# Shaping a minibinder against a Variovorax pilus chaperone

An arginine on one of the target's strands offers a binder both a backbone to pair with and a positive charge. The target is a pili assembly chaperone N-terminal domain-containing protein from Variovorax, possibly just one domain of it, and the binder is a 92-residue miniprotein. Every structure and outcome here is computed, so however believable an effect looks, it remains unmeasured.

Target: MRRTFLLGSALWAGLLLAPLPAAATSLSVAPLRIVLTPQRPVASLTMGNAEDTEVAVQAEVVAWSQQDGRDAYEPTRDVLVNPAIFRLPPGGRQIVRLGLRVPADATERSYRVFLRQLPRDQALPADGAEGAKVQTLLRIGVPVFVPPLQPRRALQWSLQADRGGRYKLVFDNQGSEHIQVTQLVVRREDGTELLRKSLSQYALAGQSAAIDIELPALPPDTRLQIEAATDAPEASSSATVRVPRAPATPR

Starting binder: MALIRFEEEVLSETDDEITLRFRFFRGDSDKPFGEEELKFKNAEDLAEGLKSIVEKLASHGFDVELRVIIIFPNGKKIRIKASVDNVYIKLE

Backbone model:
């Protein structure tokens, strides 16, 4: 059986794929958490540049608070940062120093140092250049804590219904230190795992925070076991909570 | 003392779609602990993708805000800022 090929005049032009220009951002920061005390009021972090171009960085410390589970930042002079602006040559590193200027308080003081990559001078794409020029800039936040004079831990868990199998798992931090939840496990009383979630949710001293979770539909008053890993070296937190009655739909 | 390193790379660019790749490294490892590709055709797609990335980083304990600036051959700019709490788009 003869295969008849239609002689097409279609020119197959080889696909010429030029390498795309690499637009890379490669920055490193260590450590990712700082503690300052009146006895140890100075700390440092190191920022590194693994890009093949110079990077300019602005460092700023802000006071960190929460309202209704949302982070808020305000200017502060409580913690100094030096240098506040610097350049990182390719492969370069910069030590950034922090200095505490205020005494410890009854509750933990919370701050962040923001390390903000500044825009590079980028020329417009030349004639004949393909496509847009993309620049990605990072701002890295590093928490800075000043421990309280009187450490106290007090944490309460509760579950609030939202809508349709959606819940808010509320943790109310009545203590004097922050709590960061890093893993959450929710189980039925019989040990059945309903949810396992890796996350980062802070509740600063005296604040409440909520974690949005989805669970199978459960009867009201069902008892659930909460197991939370936190950034405290000695503790996960565990509690029993009850599924609330769903709010009535207004009519 | 945790160390984090971020890498971003333009993988492809066509007339109507750009693909970015983000990789995240811990310590001296050359193996990323996370990798995300964003394909986008407009500022809104990019903003949604950036928010997803910063939320993923936050779930690993990293507070990051991403700002992406796109400069087109005609000199127009798109600026997008994304953090876990907020997304902001500015067209110039």
């Amino acid at each position: 059986m003869r295969r008849t090929f239609l002689l097409g005049s279609a020119l197959w032009a080889g696909l010429l794929l030029a390498p795309l220009p690499a637009a890379a951002t490669s920055l490193s920061v260590a450590p990712l958490r700082i503690v300052l005390t009146p006895q140890r009021p100075v700390a440092s972090l190191t920022m590194g540049n693994a890009e093949d171009t110079e990077v300019a960085v602005q460092a700023e410390v802000v006071a960190w608070s929460q309202q209704d589970g949302r982070d808020a930042y305000e200017p502060t002079r409580d913690v100094l940062v030096n240098p506040a602006i610097f350049r990182l040559p390719p492969g370069g590193r910069q030590i950034v120093r922090l200095g505490l200027r205020v005494p410890a308080d009854a509750t933990e003081r919370s701050y962040r140092v923001f390390l903000r990559q500044l825009p590079r001078d980028q020329a417009l794409p030349a004639d004949g250049a393909e496509g847009a020029k993309v620049q990605t800039l990072l701002r890295i936040g590093v928490p800075v804590f000043v421990p309280p004079l009187q450490p106290r831990r007090a944490l309460q868990w509760s579950l609030q219904a939202d809508r349709g199998g959606r819940y808010k798992l509320v943790f109310d931090n009545q203590g004097s230190e922050h709590i960061q939840v890093t893993q959450l496990v929710v189980r039925r009383e019989d040990g059945t795992e309903l949810l396992r979630k890796s996350l980062s949710q802070y509740a600063l001293a005296g604040q409440s925070a909520a974690i949005d979770i989805e669970l199978p539909a459960l009867p009201p008053d069902t008892r659930l076991q909460i197991e939370a890993a936190t950034d405290a070296p000695e503790a996960s937190s565990s509690a029993t909570v009850r599924v609330p009655r769903a709010p009535a739909t207004p009519r | 003392m945790a160390l984090i390193r971020f890498e971003e790379e333009v993988l492809s660019e066509t007339d109507d779609e750009i693909t970015l790749r983000f990789r995240f490294f811990r310590g001296d490892s050359d193996k990323p602990f996370g990798e995300e590709e964003l394909k986008f055709k407009n500022a809104e797609d990019l903003a949604e993708g950036l928010k997803s990335i910063v939320e993923k980083l936050a779930s690993h304990g990293f507070d990051v805000e991403l700002r992406v600036i796109i400069i087109f051959p005609n000199g127009k700019k798109i600026r997008i800022k994304a953090s876990v709490d907020n997304v902001y788009i500015k067209l110039e």

That arginine is the target's Arg139. The binder's first strand pairs with target residues Thr25 to Val29, and its fourth with Lys133 to Gly141. Each design mutates the baseline, the best binder so far.

## Design 1

Ser59 to Glu, in the binder's helix, ranks better. The serine rests against the target's Leu199, whereas the glutamate makes a backbone hydrogen bond with neighbouring Ser200. Any residue has that backbone, so the benefit may come from how the helix settles. Glu59 joins the baseline.

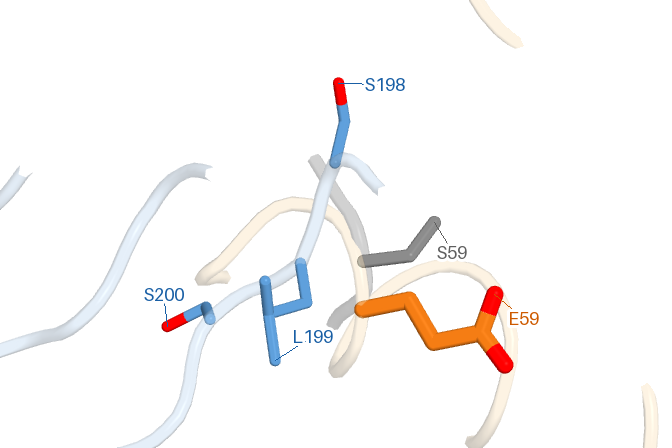
Ser59 to Glu near target Ser198, Leu199 and Ser200, with the old side chain gray, the new orange and the target blue. In every panel, a dashed line is a polar contact in that particular model; only those that persist from model to model count as bonds in the text.

## Design 2

Val10 to Trp with Asp63 to Thr leaves the ranking about level. The larger Trp10 reaches the target's Val134 and hydrogen-bonds to its Thr136. Thr63 gives up salt bridges with target Arg112 and Arg139, but hydrogen-bonds to Arg112 and touches Phe114. Neither mutation is kept.

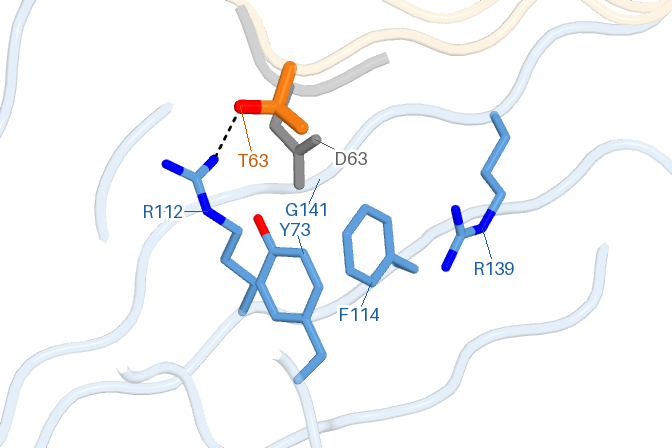
Asp63 to Thr among target Tyr73, Arg112, Phe114, Arg139 and Gly141.

## Design 3

Asp30 to Ser with Ile70 to Phe is a predicted loss. Binder position 30 has no lasting target contact either way, and Phe70 leans on the target's Val134 just as the isoleucine does. The ring may fit less comfortably, but the contacts do not show why the pair suffers.

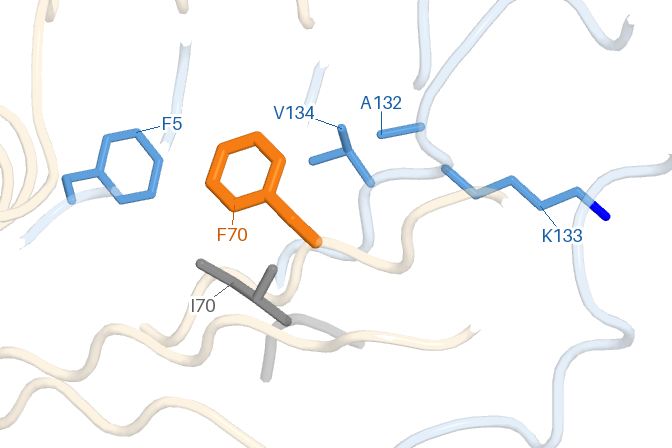
Ile70 to Phe beside target Phe5, Ala132, Lys133 and Val134.

## Design 4

Glu9 to Val and Phe25 to Tyr together rank much like the baseline. Val9 loses the glutamate's contact with target Pro21, and binder position 25 stays off the interface. The binder shifts on the target, and the baseline stands.

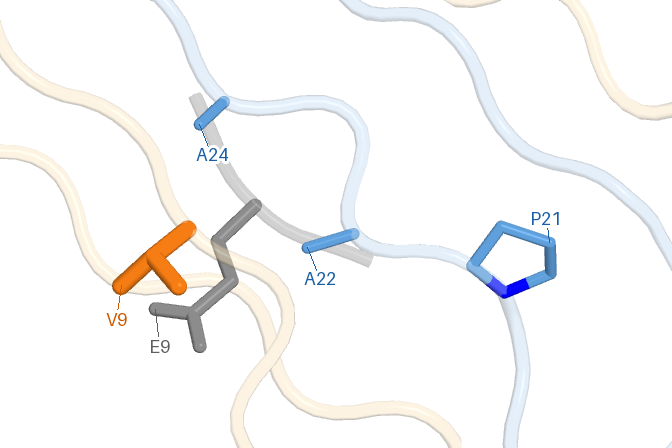
Glu9 to Val near target Pro21, Ala22 and Ala24.

## Design 5

Asp30 to Lys with Arg67 to Leu makes no appreciable difference. Leu67 removes a positive charge near the target's Arg116, but also a hydrogen bond to the backbone of its Gln117, and these may offset each other. Pairing with target Leu137 survives, while Lys30 finds no partner. Both are set aside.

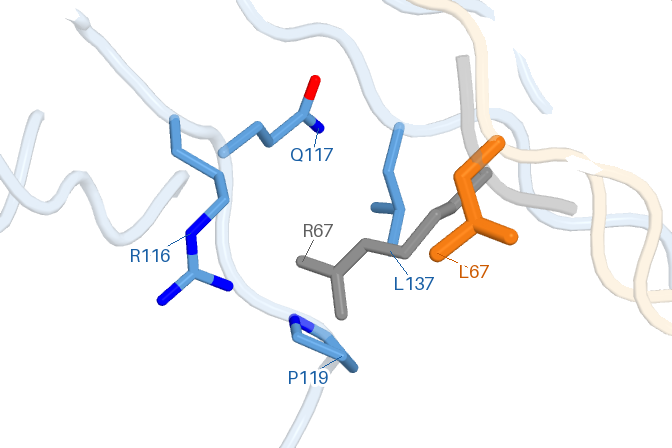
Arg67 to Leu with target Arg116, Gln117, Pro119 and Leu137.

## Design 6

Leu3 to Met and Ile4 to Leu, on the first strand, bring a predicted gain. The flexible Met3 adds the target's Ser28 to an existing contact with Ala30. Leu4 keeps its backbone bond to target Val29 and its contact with Leu32, and now reaches Ile140. Fuller nonpolar packing is a plausible reason, though neither mutation can claim it alone. Both enter the baseline.

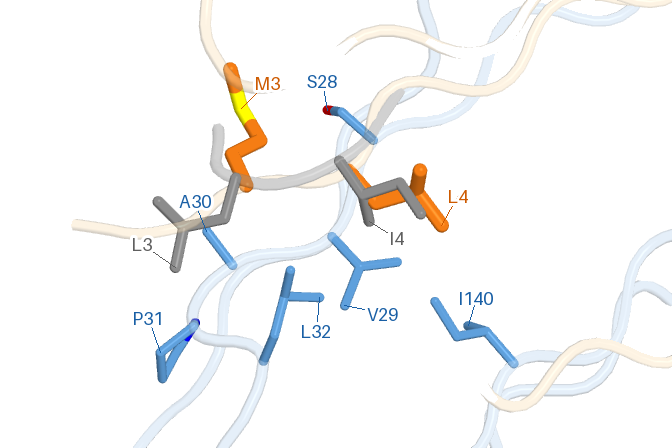
Leu3 to Met and Ile4 to Leu against target Ser28 through Leu32 and Ile140.

## Design 7

Ala58 to Gly ranks worse. Both residues only graze the target's Ser200, although farther away the binder's Val10 loses its hold on target Ala23. Glycine tends to destabilize helices, so the cost may lie within the binder.

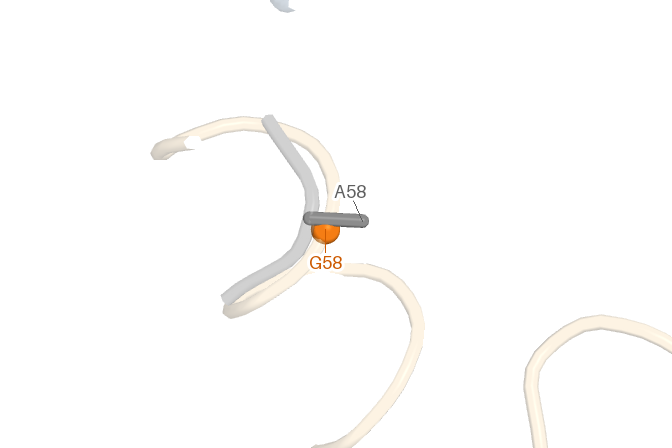
Ala58 to Gly, with no target residue near enough to draw.

## Design 8

With Asp63 to Leu, the ranking holds steady. The salt bridge to target Arg112 goes, but leucine lies against that arginine and Phe114 and keeps the backbone bond to Gly141. As with threonine earlier, other contacts seem able to replace the charge. Asp63 stays.

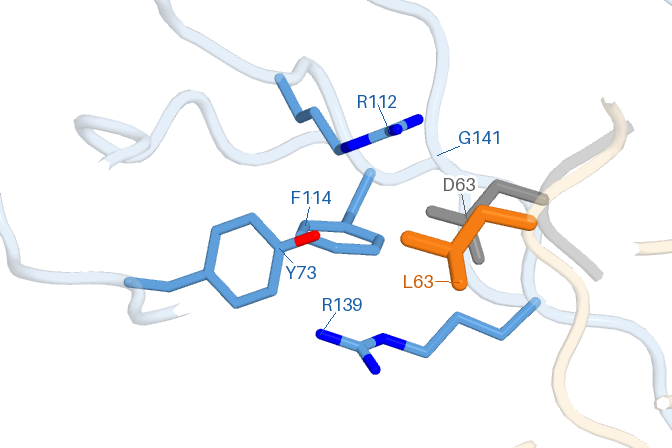
Asp63 to Leu among target Tyr73, Arg112, Phe114, Arg139 and Gly141.

## Design 9

Thr14 to Glu with Glu65 to Gln gives a predicted loss. Gln65 retains backbone pairing and packing with the target's Arg139 but, being neutral, cannot form the salt bridge. Glu14 loses the threonine's light touch on target Gly131 and Ala132. The missing charge pair is the likelier cause, though it is not tested alone.

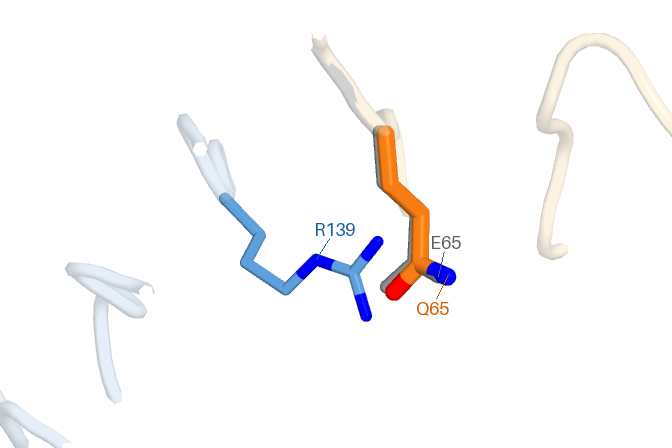
Glu65 to Gln opposite target Arg139.

## Design 10

Phe6 to Leu with Glu8 to Leu ranks far worse. In the baseline, Phe6 sits against target Thr25 and Leu138, and Glu8 hydrogen-bonds to Thr136. Leucine offers neither the broad ring nor the polar tip. The mutant cannot be placed reliably on the target, so its contacts are unknown.

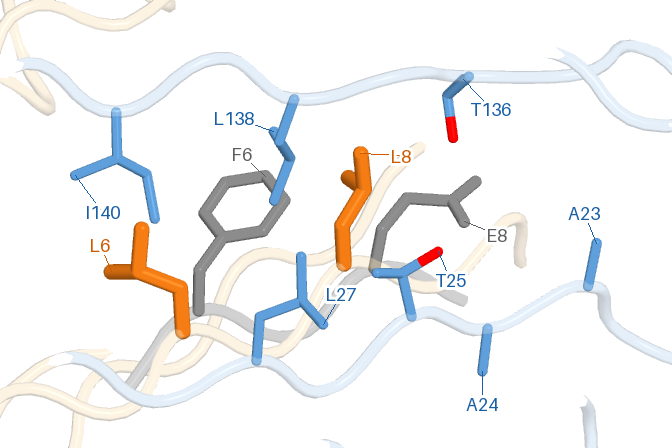
Phe6 to Leu and Glu8 to Leu, with target residues including Thr25, Leu27, Thr136 and Leu138.

## Design 11

Met3 to Leu and Glu59 to Ser, both returns to starting residues, rank worse. Leu3 still covers target Ser28 and Ala30 and adds Val29, while either residue at 59 only brushes the target's Ser198 to Ser200. These contacts explain little, but the result agrees with the earlier predicted gain from Glu59.

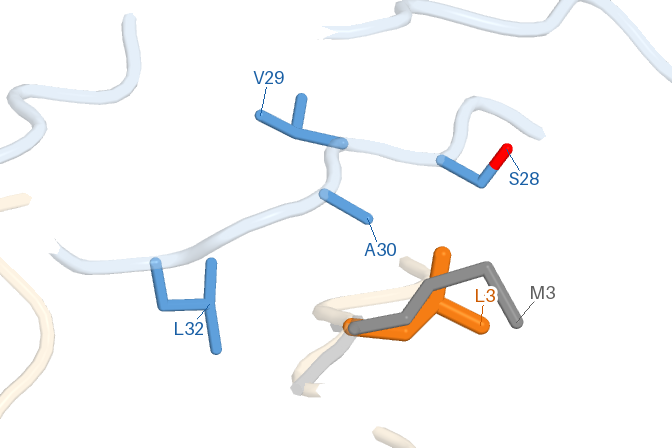
Met3 to Leu beside target Ser28, Val29, Ala30 and Leu32.

## Design 12

Phe6 to Asn is a large predicted loss. Asparagine keeps the backbone pairing with target Leu27 and even adds a side-chain hydrogen bond there, but the packing against Thr25 and Leu138 disappears. This single mutation suggests that a small polar group cannot replace the ring's nonpolar surface.

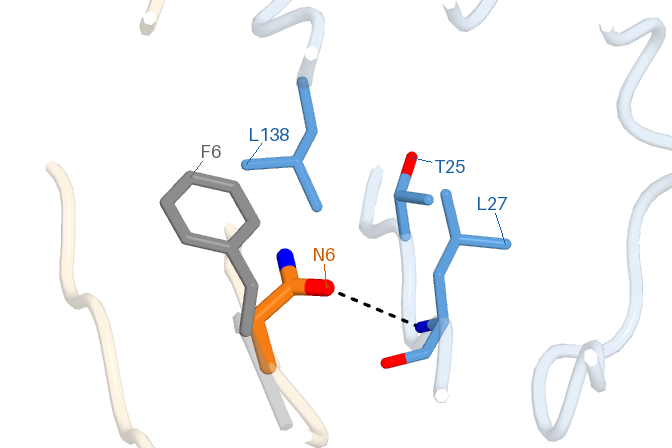
Phe6 to Asn with target Thr25, Leu27 and Leu138.

## Design 13

Glu13 to Arg with Phe72 to Tyr ranks better. Glu13 lies along the target's Ala132 to Val134, whereas Arg13 reaches Glu130 and hydrogen-bonds to the backbone of Ala132. A positive charge may suit that acidic neighbour, although no salt bridge appears. Tyr72 rests on target Ala132 as phenylalanine does. Their shares cannot be separated, and both are carried forward.

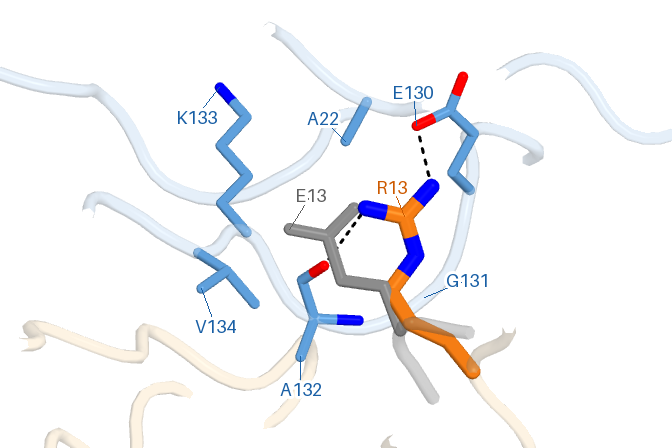
Glu13 to Arg near target Ala22 and Glu130 through Val134.

## Design 14

Glu9 to Asp produces no real change in rank. The glutamate has no stable partner in this baseline, and the shorter aspartate only skims target Ala23 and Ala24. The position appears peripheral, and Glu9 remains.

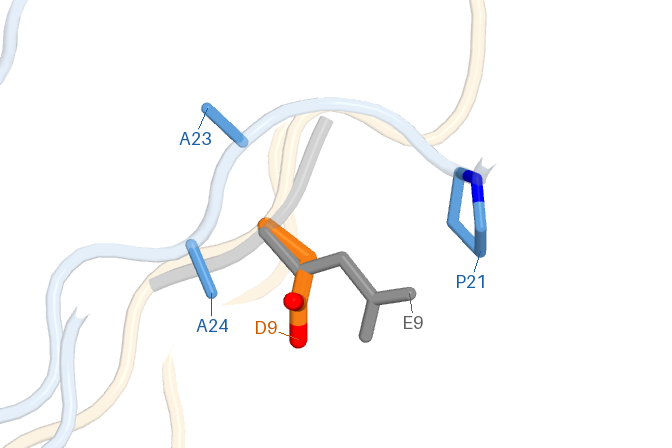
Glu9 to Asp near target Pro21, Ala23 and Ala24.

## Design 15

Arg67 to Leu, this time alone, ranks about the same. Leucine again preserves backbone pairing and packing with target Leu137 while removing the like charge beside Arg116. That repulsion apparently costs little, and the baseline keeps Arg67.

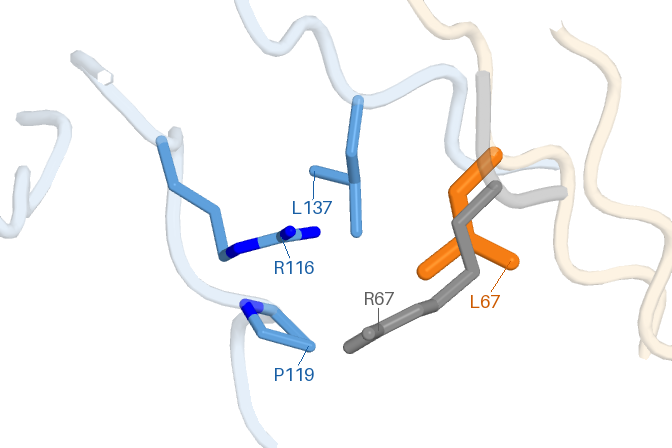
Arg67 to Leu with target Arg116, Pro119 and Leu137.

## Design 16

Phe22 to Tyr with Val68 to Thr ranks far worse. Both original side chains press on the target's Thr136. Tyr22 now hardly reaches it, and Thr68 exchanges packing for a hydrogen bond. Putting hydroxyls into a nonpolar cluster probably costs more than that bond repays, though either mutation could dominate.

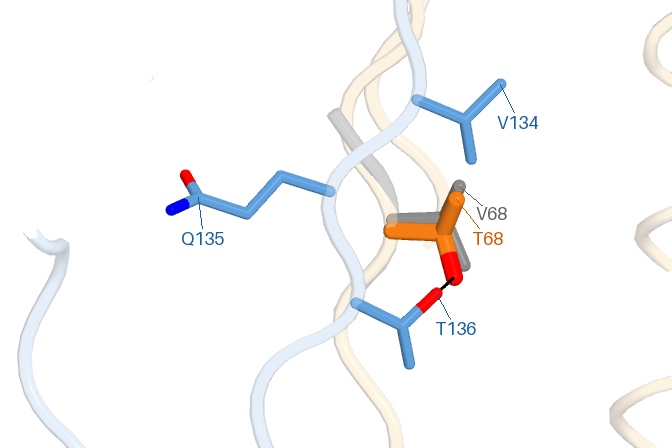
Val68 to Thr opposite target Val134, Gln135 and Thr136.

## The resulting binder

Design 13 is the best overall, ranking far better than the start with a confidently predicted interface. It carries Leu3 to Met, Ile4 to Leu, Glu13 to Arg, Ser59 to Glu and Phe72 to Tyr.

Final binder: MAMLRFEEEVLSRTDDEITLRFRFFRGDSDKPFGEEELKFKNAEDLAEGLKSIVEKLAEHGFDVELRVIIIYPNGKKIRIKASVDNVYIKLE

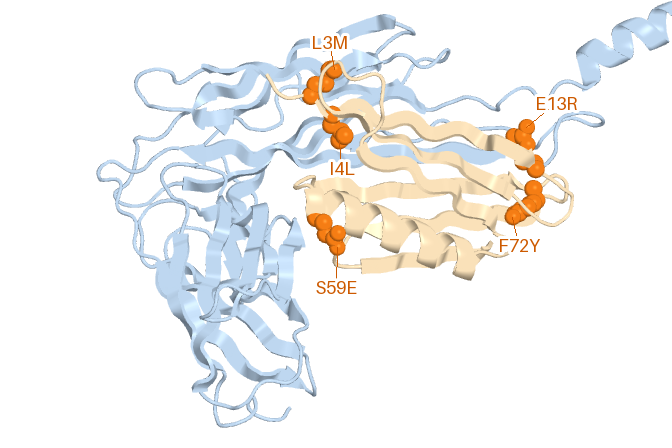
The final complex, with the target pale blue, the binder pale orange and the mutated side chains as orange spheres.

## What this target wants

The predictions favor a binder that pairs with both target strands and fills the space between them with nonpolar side chains. The clearest case is the binder's Phe6 against target Leu138. Paired mutations also support Phe22 and Val68 over target Thr136, and Met3 with Leu4 across target Ser28 to Leu32 and Ile140.

Around that core, they favor the binder's Glu59 near target Ser200 and, less certainly, Glu65 opposite target Arg139 and Arg13 with Tyr72 near target Glu130 to Ala132. Binder positions 9, 63 and 67 tolerate the substitutions tried, so not every charge contact matters.

The changes to avoid are polar groups in the nonpolar core, even when they add a hydrogen bond, and glycine at helix position 58. Replacing Phe6 and Glu8 together with leucines is also strongly disfavored, and extra bulk at binder position 70 is suspect.